The target was the bacterial cell division protein ZapA.

Target sequence: MSMSKSNYESPSTPTIRVEIYNQTYNIRSDGDSEYVTSLAEFVDSRMREISGSTLTVDSLKVAILAALHIADELHRLKRLHEQTDQQLASRSGECAEMLDRLLRSRPSPEKSNAGANNSIAFT

Starting minibinder sequence: ETPIKQALRALSNKDLEEVKGMFLTLSALFNEKASLYPDGSRASKFFKGMGKDNMGMADFTQEVLDANAAAAS

The two are predicted to dock like this:
């Protein structure tokens, strides 16, 4: 059974053929066809998950819902990055303060103070 | 031997346990940060390296604790 409609550009243009939700698209590849294929598979998977959980078969509505889910995932990932950055800054500061106190309690005429340095330069 | 490692050898066991805990916490946070990037990416490798470095410091701190325990027995 054919689940796609064939469209392609001139043979002289580097393109790849991907299938997304029963439609075939010729997408220009910038030399990374594996990456573009993985994006198409990801979008297709999302659209099929949505169509399986709803009664709608309207492909435009399914695509819009998939785009909303992808946007939500992007925003959640951004929030996780922000949370982790804040945790790293806080814990690195605590560690630096502890090490500064330990180094100051030793008789040392001159030393390299790592007080503001985070664990990136810890070794 | 780095100045930080030298300082660790002079700490009490209570302080060593606290510092070990901070190295372990930092290692876990760096590994969590790495997991937010694609596997094999430059960022993922960078943060995994920081996680490994902090785990190494936790391991060193434990070696000091073990040496202190051996000297006290």
């Amino acid at each position: 059974m054919s689940m796609s409609k064939s469209n392609y550009e001139s043979p002289s243009t580097p393109t790849i053929r991907v299938e997304i939700y029963n439609q075939t698209y010729n997408i220009r590849s910038d030399g990374d066809s594996e990456y573009v294929t993985s994006l198409a598979e990801f979008v297709d998977s999302r659209m099929r998950e949505i169509s399986g959980s709803t009664l709608t078969v309207d492909s435009l509505k399914v695509a819009i819902l998939a785009a909303l889910h992808i946007a939500d995932e992007l925003h959640r990932l951004k929030r996780l990055h922000e949370q982790t950055d804040q945790q790293l800054a806080s814990r690195s500061g605590e560690c630096a303060e502890m090490l500064d106190r330990l180094l100051r309690s030793r008789p040392s005429p001159e030393k390299s103070n790592a007080g503001a340095n985070n664990s990136i330069a810890f070794t | 031997e780095t100045p930080i490692k030298q300082a660790l050898r002079a700490l009490s066991n209570k302080d060593l346990e606290e510092v070990k805990g901070m190295f372990l916490t930092l290692s876990a946070l760096f590994n969590e940060k790495a997991s937010l990037y694609p596997d094999g990416s430059r960022a993922s490798k960078f943060f995994k390296g920081m996680g490994k470095d902090n785990m190494g410091m936790a391991d060193f701190t434990q070696e000091v604790l073990d040496a202190n325990a051996a000297a006290a027995s």

All structures and binding changes described here were predicted by computation, not observed in an experiment.

The first candidate, Phe30Gly, was expected to help binding and became the current lead. Phe30, on the binder's second helix, had rested against ZapA's Leu88, which glycine only grazed. Removing a hydrophobic contact usually costs something, so the contacts did not explain the gain.

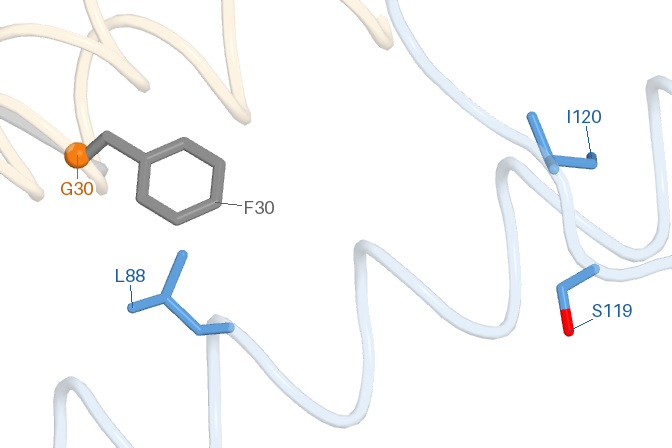
Phe30Gly with ZapA's Leu88, Ser119 and Ile120, showing the old side chain in gray, the new residue in orange and target residues in blue. In every panel, a dashed line is a polar contact in that particular model; the description keeps to bonds found in a majority of the models.

Leu11Tyr/Leu29Ala was expected to hurt badly. In the lead, Leu11 in a binder loop had touched ZapA's Leu102, while Leu29 on the second helix lay against ZapA's Gln87, Leu88 and Arg91. The candidate could not be placed reliably on the target. Crowding by tyrosine and lost packing with alanine were both plausible causes.

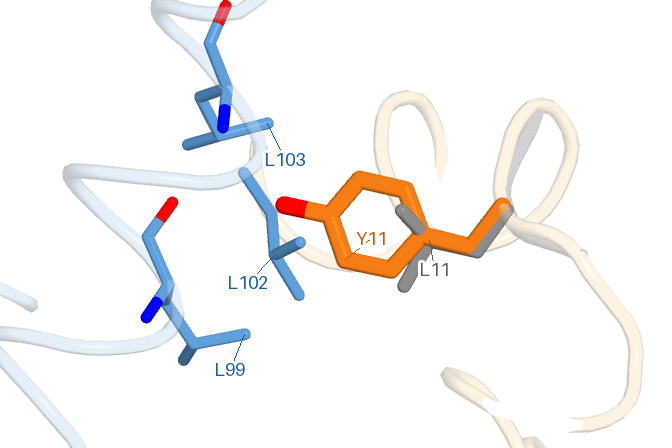
Leu11Tyr overlaid on the lead's pose, with ZapA's Leu99, Leu102 and Leu103.

A large loss was also predicted for Asp15Leu. The binder's Asp15, early in the second helix, had contacted ZapA's Leu102. Leucine might seem a natural partner there, yet no convincing complex emerged, suggesting that this position preferred a polar side chain.

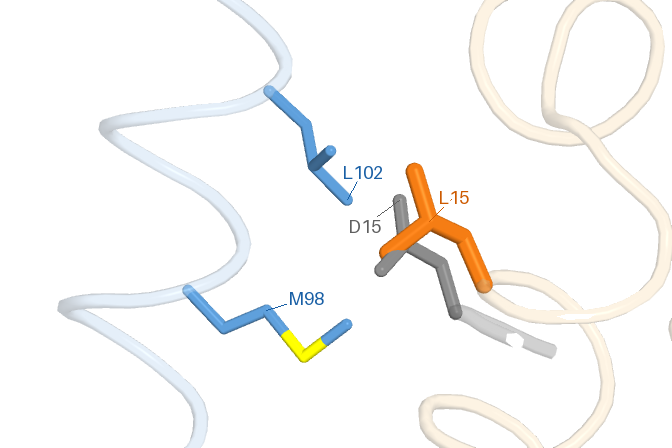
Asp15Leu with ZapA's Met98 and Leu102.

Met50Arg was expected to do serious harm. Met50, on the binder's third helix, had only brushed ZapA's Leu88, but with arginine the binding arrangement became uncertain. So light a contact explained little; perhaps the charge disturbed the binder's own packing.

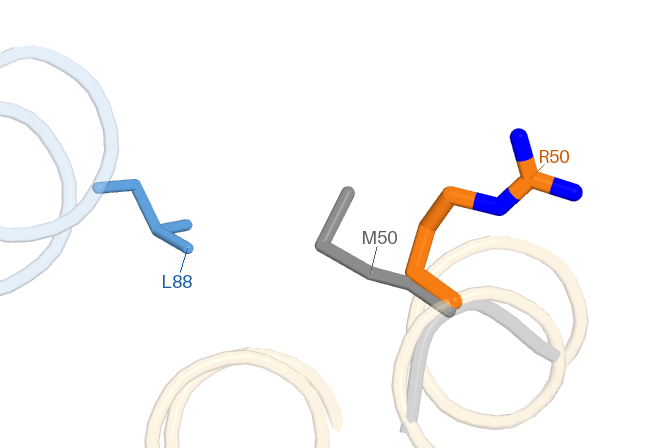
Met50Arg overlaid on the lead's pose, with ZapA's Leu88.

With Glu32His, binding was expected to suffer greatly. The glutamate on the binder's second helix had leaned on ZapA's Thr84, and the histidine variant had no dependable placement. That contact did not account for so large an effect.

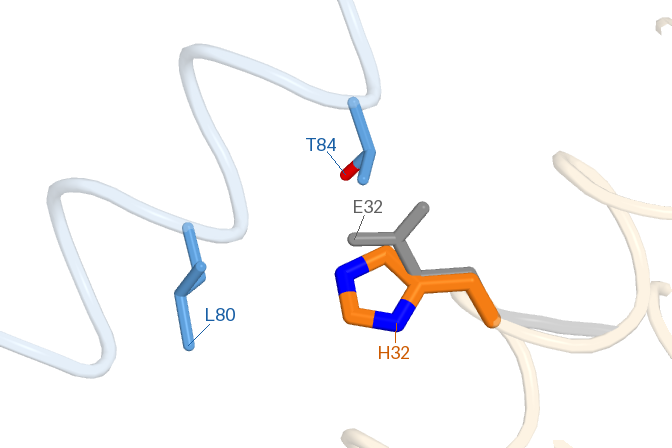
Glu32His overlaid on the lead's pose, with ZapA's Leu80 and Thr84.

Asp15Asn was expected to make little difference, and the lead kept its aspartate. Contact with ZapA's Leu102 became fainter. Compared with the leucine result, this suggested that a small polar side chain mattered more at binder position 15 than the negative charge did.

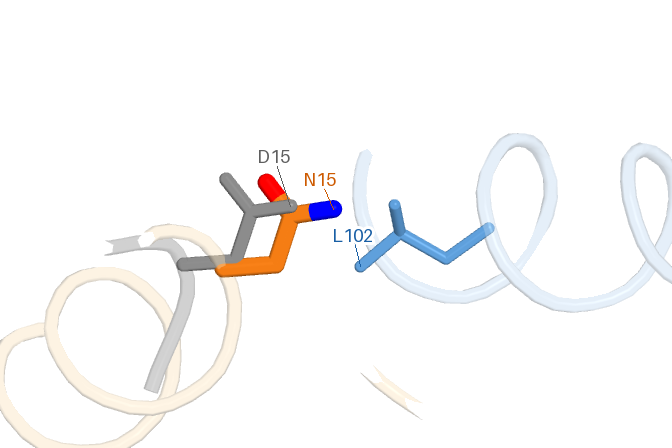
Asp15Asn with ZapA's Leu102.

Leu36Glu was predicted to hurt severely. At the end of the binder's second helix, Leu36 had nestled against ZapA's Leu77, Leu80 and His81. Glutamate left no trustworthy model of the complex, probably because burying a charge in this largely hydrophobic patch was costly.

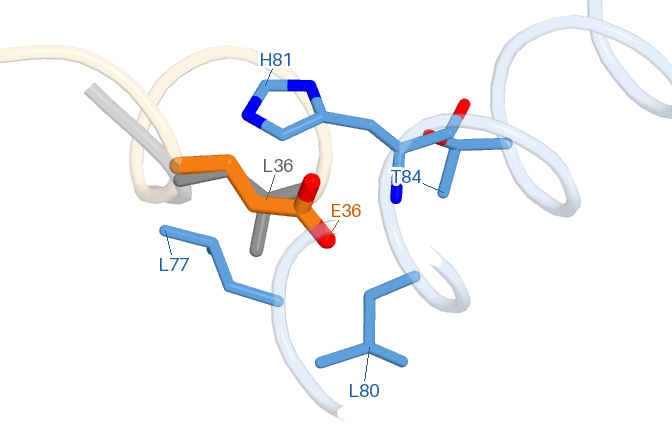
Leu36Glu overlaid on the lead's pose, with ZapA's Leu77, Leu80, His81 and Thr84.

Thr2Ser was expected neither to help nor to hurt, and was not kept. At this position in the binder's opening loop, neither residue made lasting contact with ZapA.

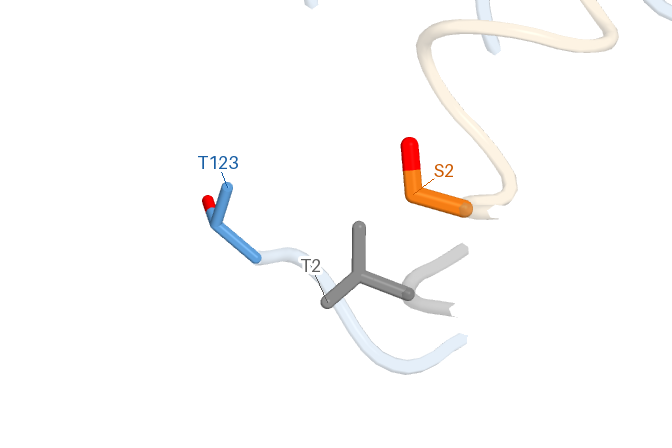
Thr2Ser with ZapA's Thr123.

The prediction for Thr25Val was likewise neutral, leaving the lead unchanged. On the binder's second helix, threonine and valine both lay against ZapA's Arg91. They have nearly the same branched shape, so the hydroxyl appeared dispensable.

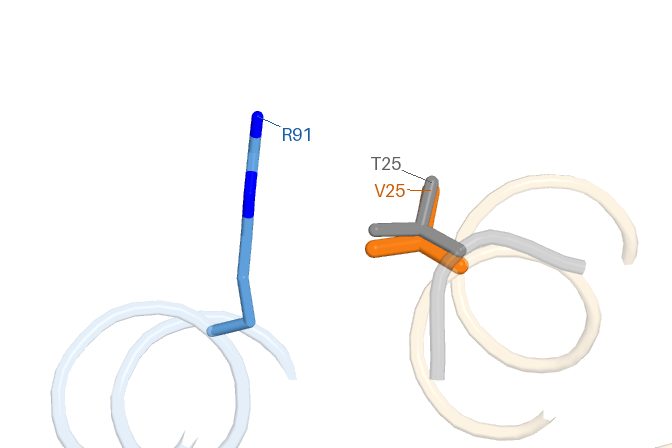
Thr25Val with ZapA's Arg91.

Gly30Tyr/Glu32Lys was expected to help, and this candidate became the current lead. Tyrosine restored the packing against ZapA's Leu88 that glycine had mostly given up. Lysine only skimmed ZapA's Thr84 and Gln87, whereas glutamate had rested on that threonine. Nearby, the binder's Lys33 gained packing against ZapA's His81 and Thr84 but lost a hydrogen bond to the histidine's backbone. An aromatic ring suits a leucine surface, but because the substitutions came together, neither could be credited alone.

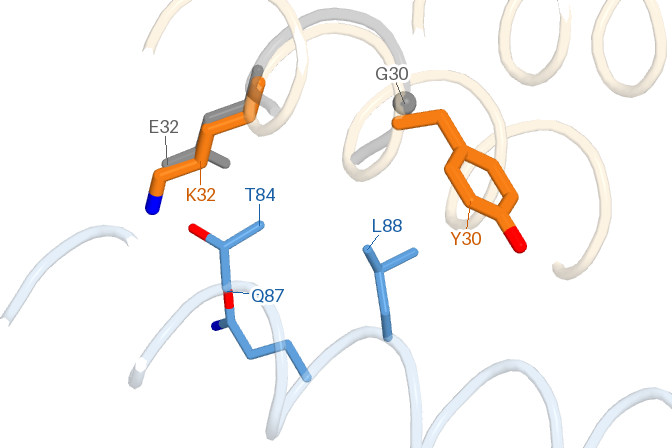
Gly30Tyr/Glu32Lys with ZapA's Thr84, Gln87 and Leu88.

Gln6His/Glu18Tyr left predicted binding about where it was and was not carried forward. On the binder's first helix, histidine lost glutamine's faint contact with ZapA's Arg106. On the second, tyrosine sat against ZapA's Met98, as glutamate had. The binder's Phe23 and Met57 also gained contact with ZapA's Phe122, with no evident net benefit.

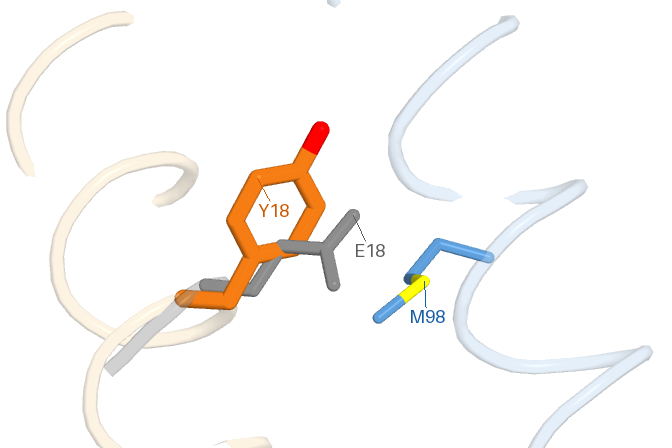
Glu18Tyr with ZapA's Met98.

Leu29Glu/Lys32Met was expected to hurt a great deal. The binder's Glu29 still lay against ZapA's Arg91 and formed a salt bridge with it, but lost leucine's contacts with ZapA's Gln87 and Leu88. The binder's Met32 just reached ZapA's Thr84. Contacts shifted elsewhere too: some appeared, while the binder's Val19, Met22 and Leu26 lost ZapA's Met98, Glu94 and Ser92, respectively. The salt bridge seemed a poor trade for broad packing, although the methionine may have shared the blame.

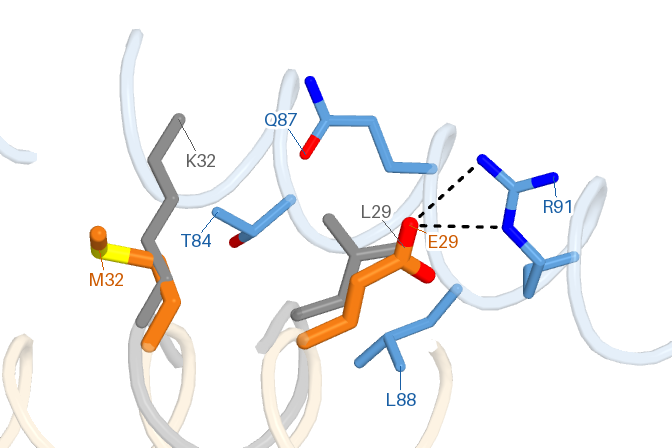
Leu29Glu/Lys32Met with ZapA's Thr84, Gln87, Leu88 and Arg91.

Leu29Phe alone also carried a heavy predicted penalty. Where the binder's leucine had fitted among ZapA's Gln87, Leu88 and Arg91, phenylalanine gave no reliable bound structure. Hydrophobicity was apparently not enough, and the alanine and glutamate candidates were also consistent with a need for leucine's size and shape.

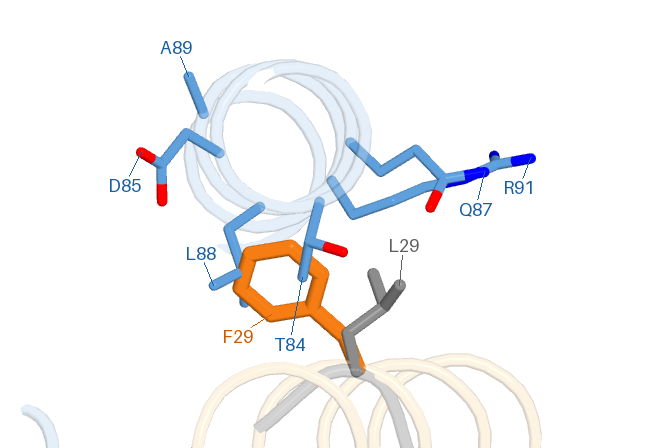
Leu29Phe overlaid on the lead's pose, with ZapA's Thr84, Asp85, Gln87, Leu88, Ala89 and Arg91.

Asp15Trp/Lys33His was expected to hurt sharply. In the current lead, Asp15 only grazed ZapA's Leu102, but Lys33 hydrogen-bonded to ZapA's His81, formed a salt bridge with its Asp85, and lay along its His81, Thr84 and Leu88. The candidate's position on the target was unresolved. Histidine, shorter and mostly uncharged, could probably not replace lysine, though the earlier leucine result at position 15 made tryptophan suspect too.

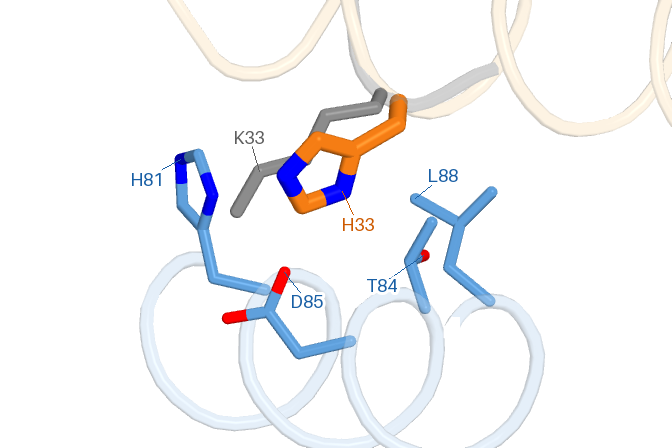
Lys33His overlaid on the lead's pose, with ZapA's His81, Thr84, Asp85 and Leu88.

No real change was expected from Ile4Val, and it was set aside. Ile4, on the binder's first helix, had lightly touched ZapA's Ile120 and Phe122, while the shorter valine held no consistent contact. Those glancing contacts seemed to contribute little.

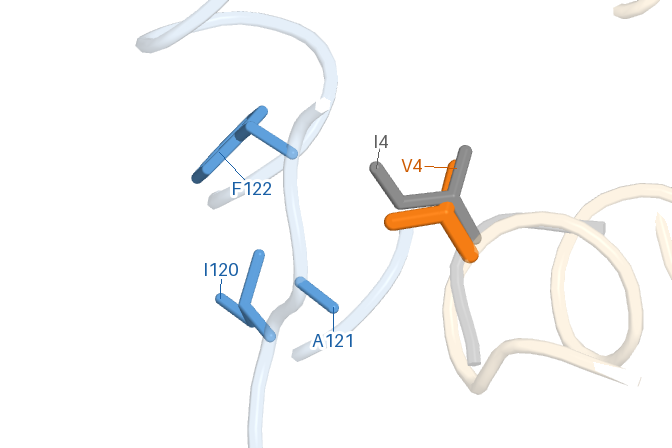
Ile4Val with ZapA's Ile120, Ala121 and Phe122.

Leu11Ala was expected to help, and it joined the current lead. Alanine in the binder's loop still met ZapA's Leu102, and the binder's Ala7, Asp15 and Phe23 gained contacts with ZapA's Leu102, Met98 and Cys95, respectively. The smaller side chain may have let both neighboring helices settle closer to the target.

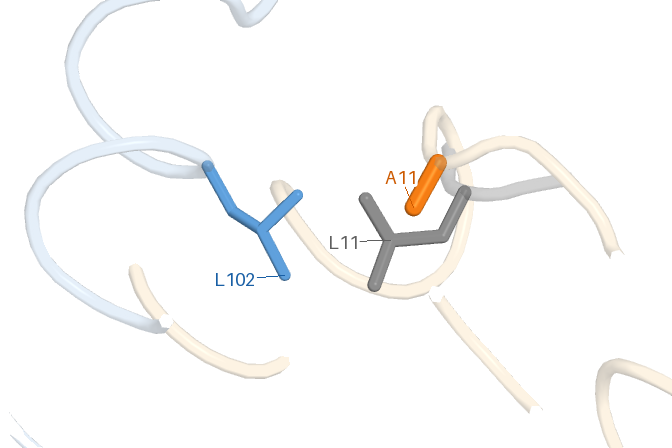
Leu11Ala with ZapA's Leu102.

For Ala11Met/Thr25Trp, the expected harm was large. The binder's Ala11 had rested on ZapA's Leu102 and its Thr25 on ZapA's Arg91, and enlarging both left no credible placement. Crowding at either site could have been responsible.

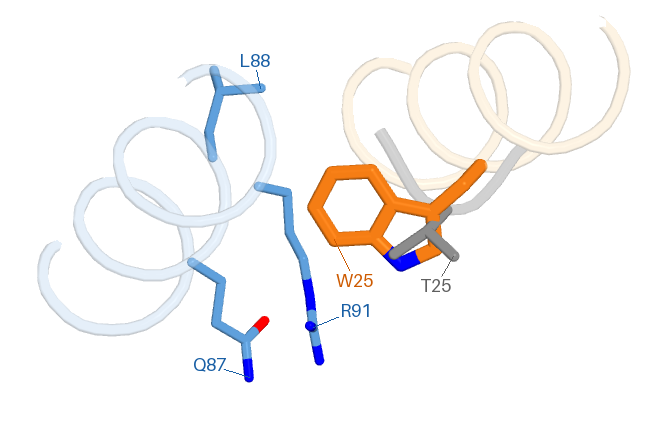
Thr25Trp with ZapA's Gln87, Leu88 and Arg91.

The best design overall carried Leu11Ala/Phe30Tyr/Glu32Lys relative to the start. It was predicted to bind far better than the starting design, with a confidently modelled interface.

Final minibinder sequence: ETPIKQALRAASNKDLEEVKGMFLTLSALYNKKASLYPDGSRASKFFKGMGKDNMGMADFTQEVLDANAAAAS

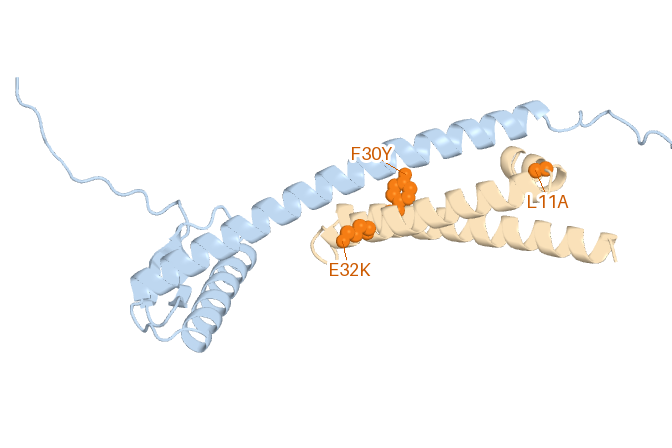
The whole final complex, with ZapA in pale blue, the binder in pale orange and the side chains of Leu11Ala/Phe30Tyr/Glu32Lys as orange spheres.

The predictions favored a binder whose second helix ran along ZapA's helix and covered its hydrophobic side chains. The clearest preferences were for leucine at binder position 29, against ZapA's Gln87, Leu88 and Arg91, and at 36, against ZapA's Leu77, Leu80 and His81. Between them, the binder's Lys33 supplied the length and charge to reach ZapA's His81 and Asp85, and its Tyr30 and Lys32 were favored as a pair. The binder's Val19, Met22, Phe23 and Leu26 covered the target from Arg91 to Leu99, though none was varied.

Near ZapA's Leu102, the predictions favored a small residue at binder position 11 and a small polar one at 15, where aspartate formed a salt bridge with ZapA's Arg101 in the final model. Conservative substitutions at binder positions 2, 4 and 25 were tolerated. The predictions argued against glutamate at 36, arginine at 50, histidine at 32, leucine at 15 and phenylalanine at 29, and, on the weaker evidence of paired substitutions, against extra bulk at 11 or 25 and histidine at 33.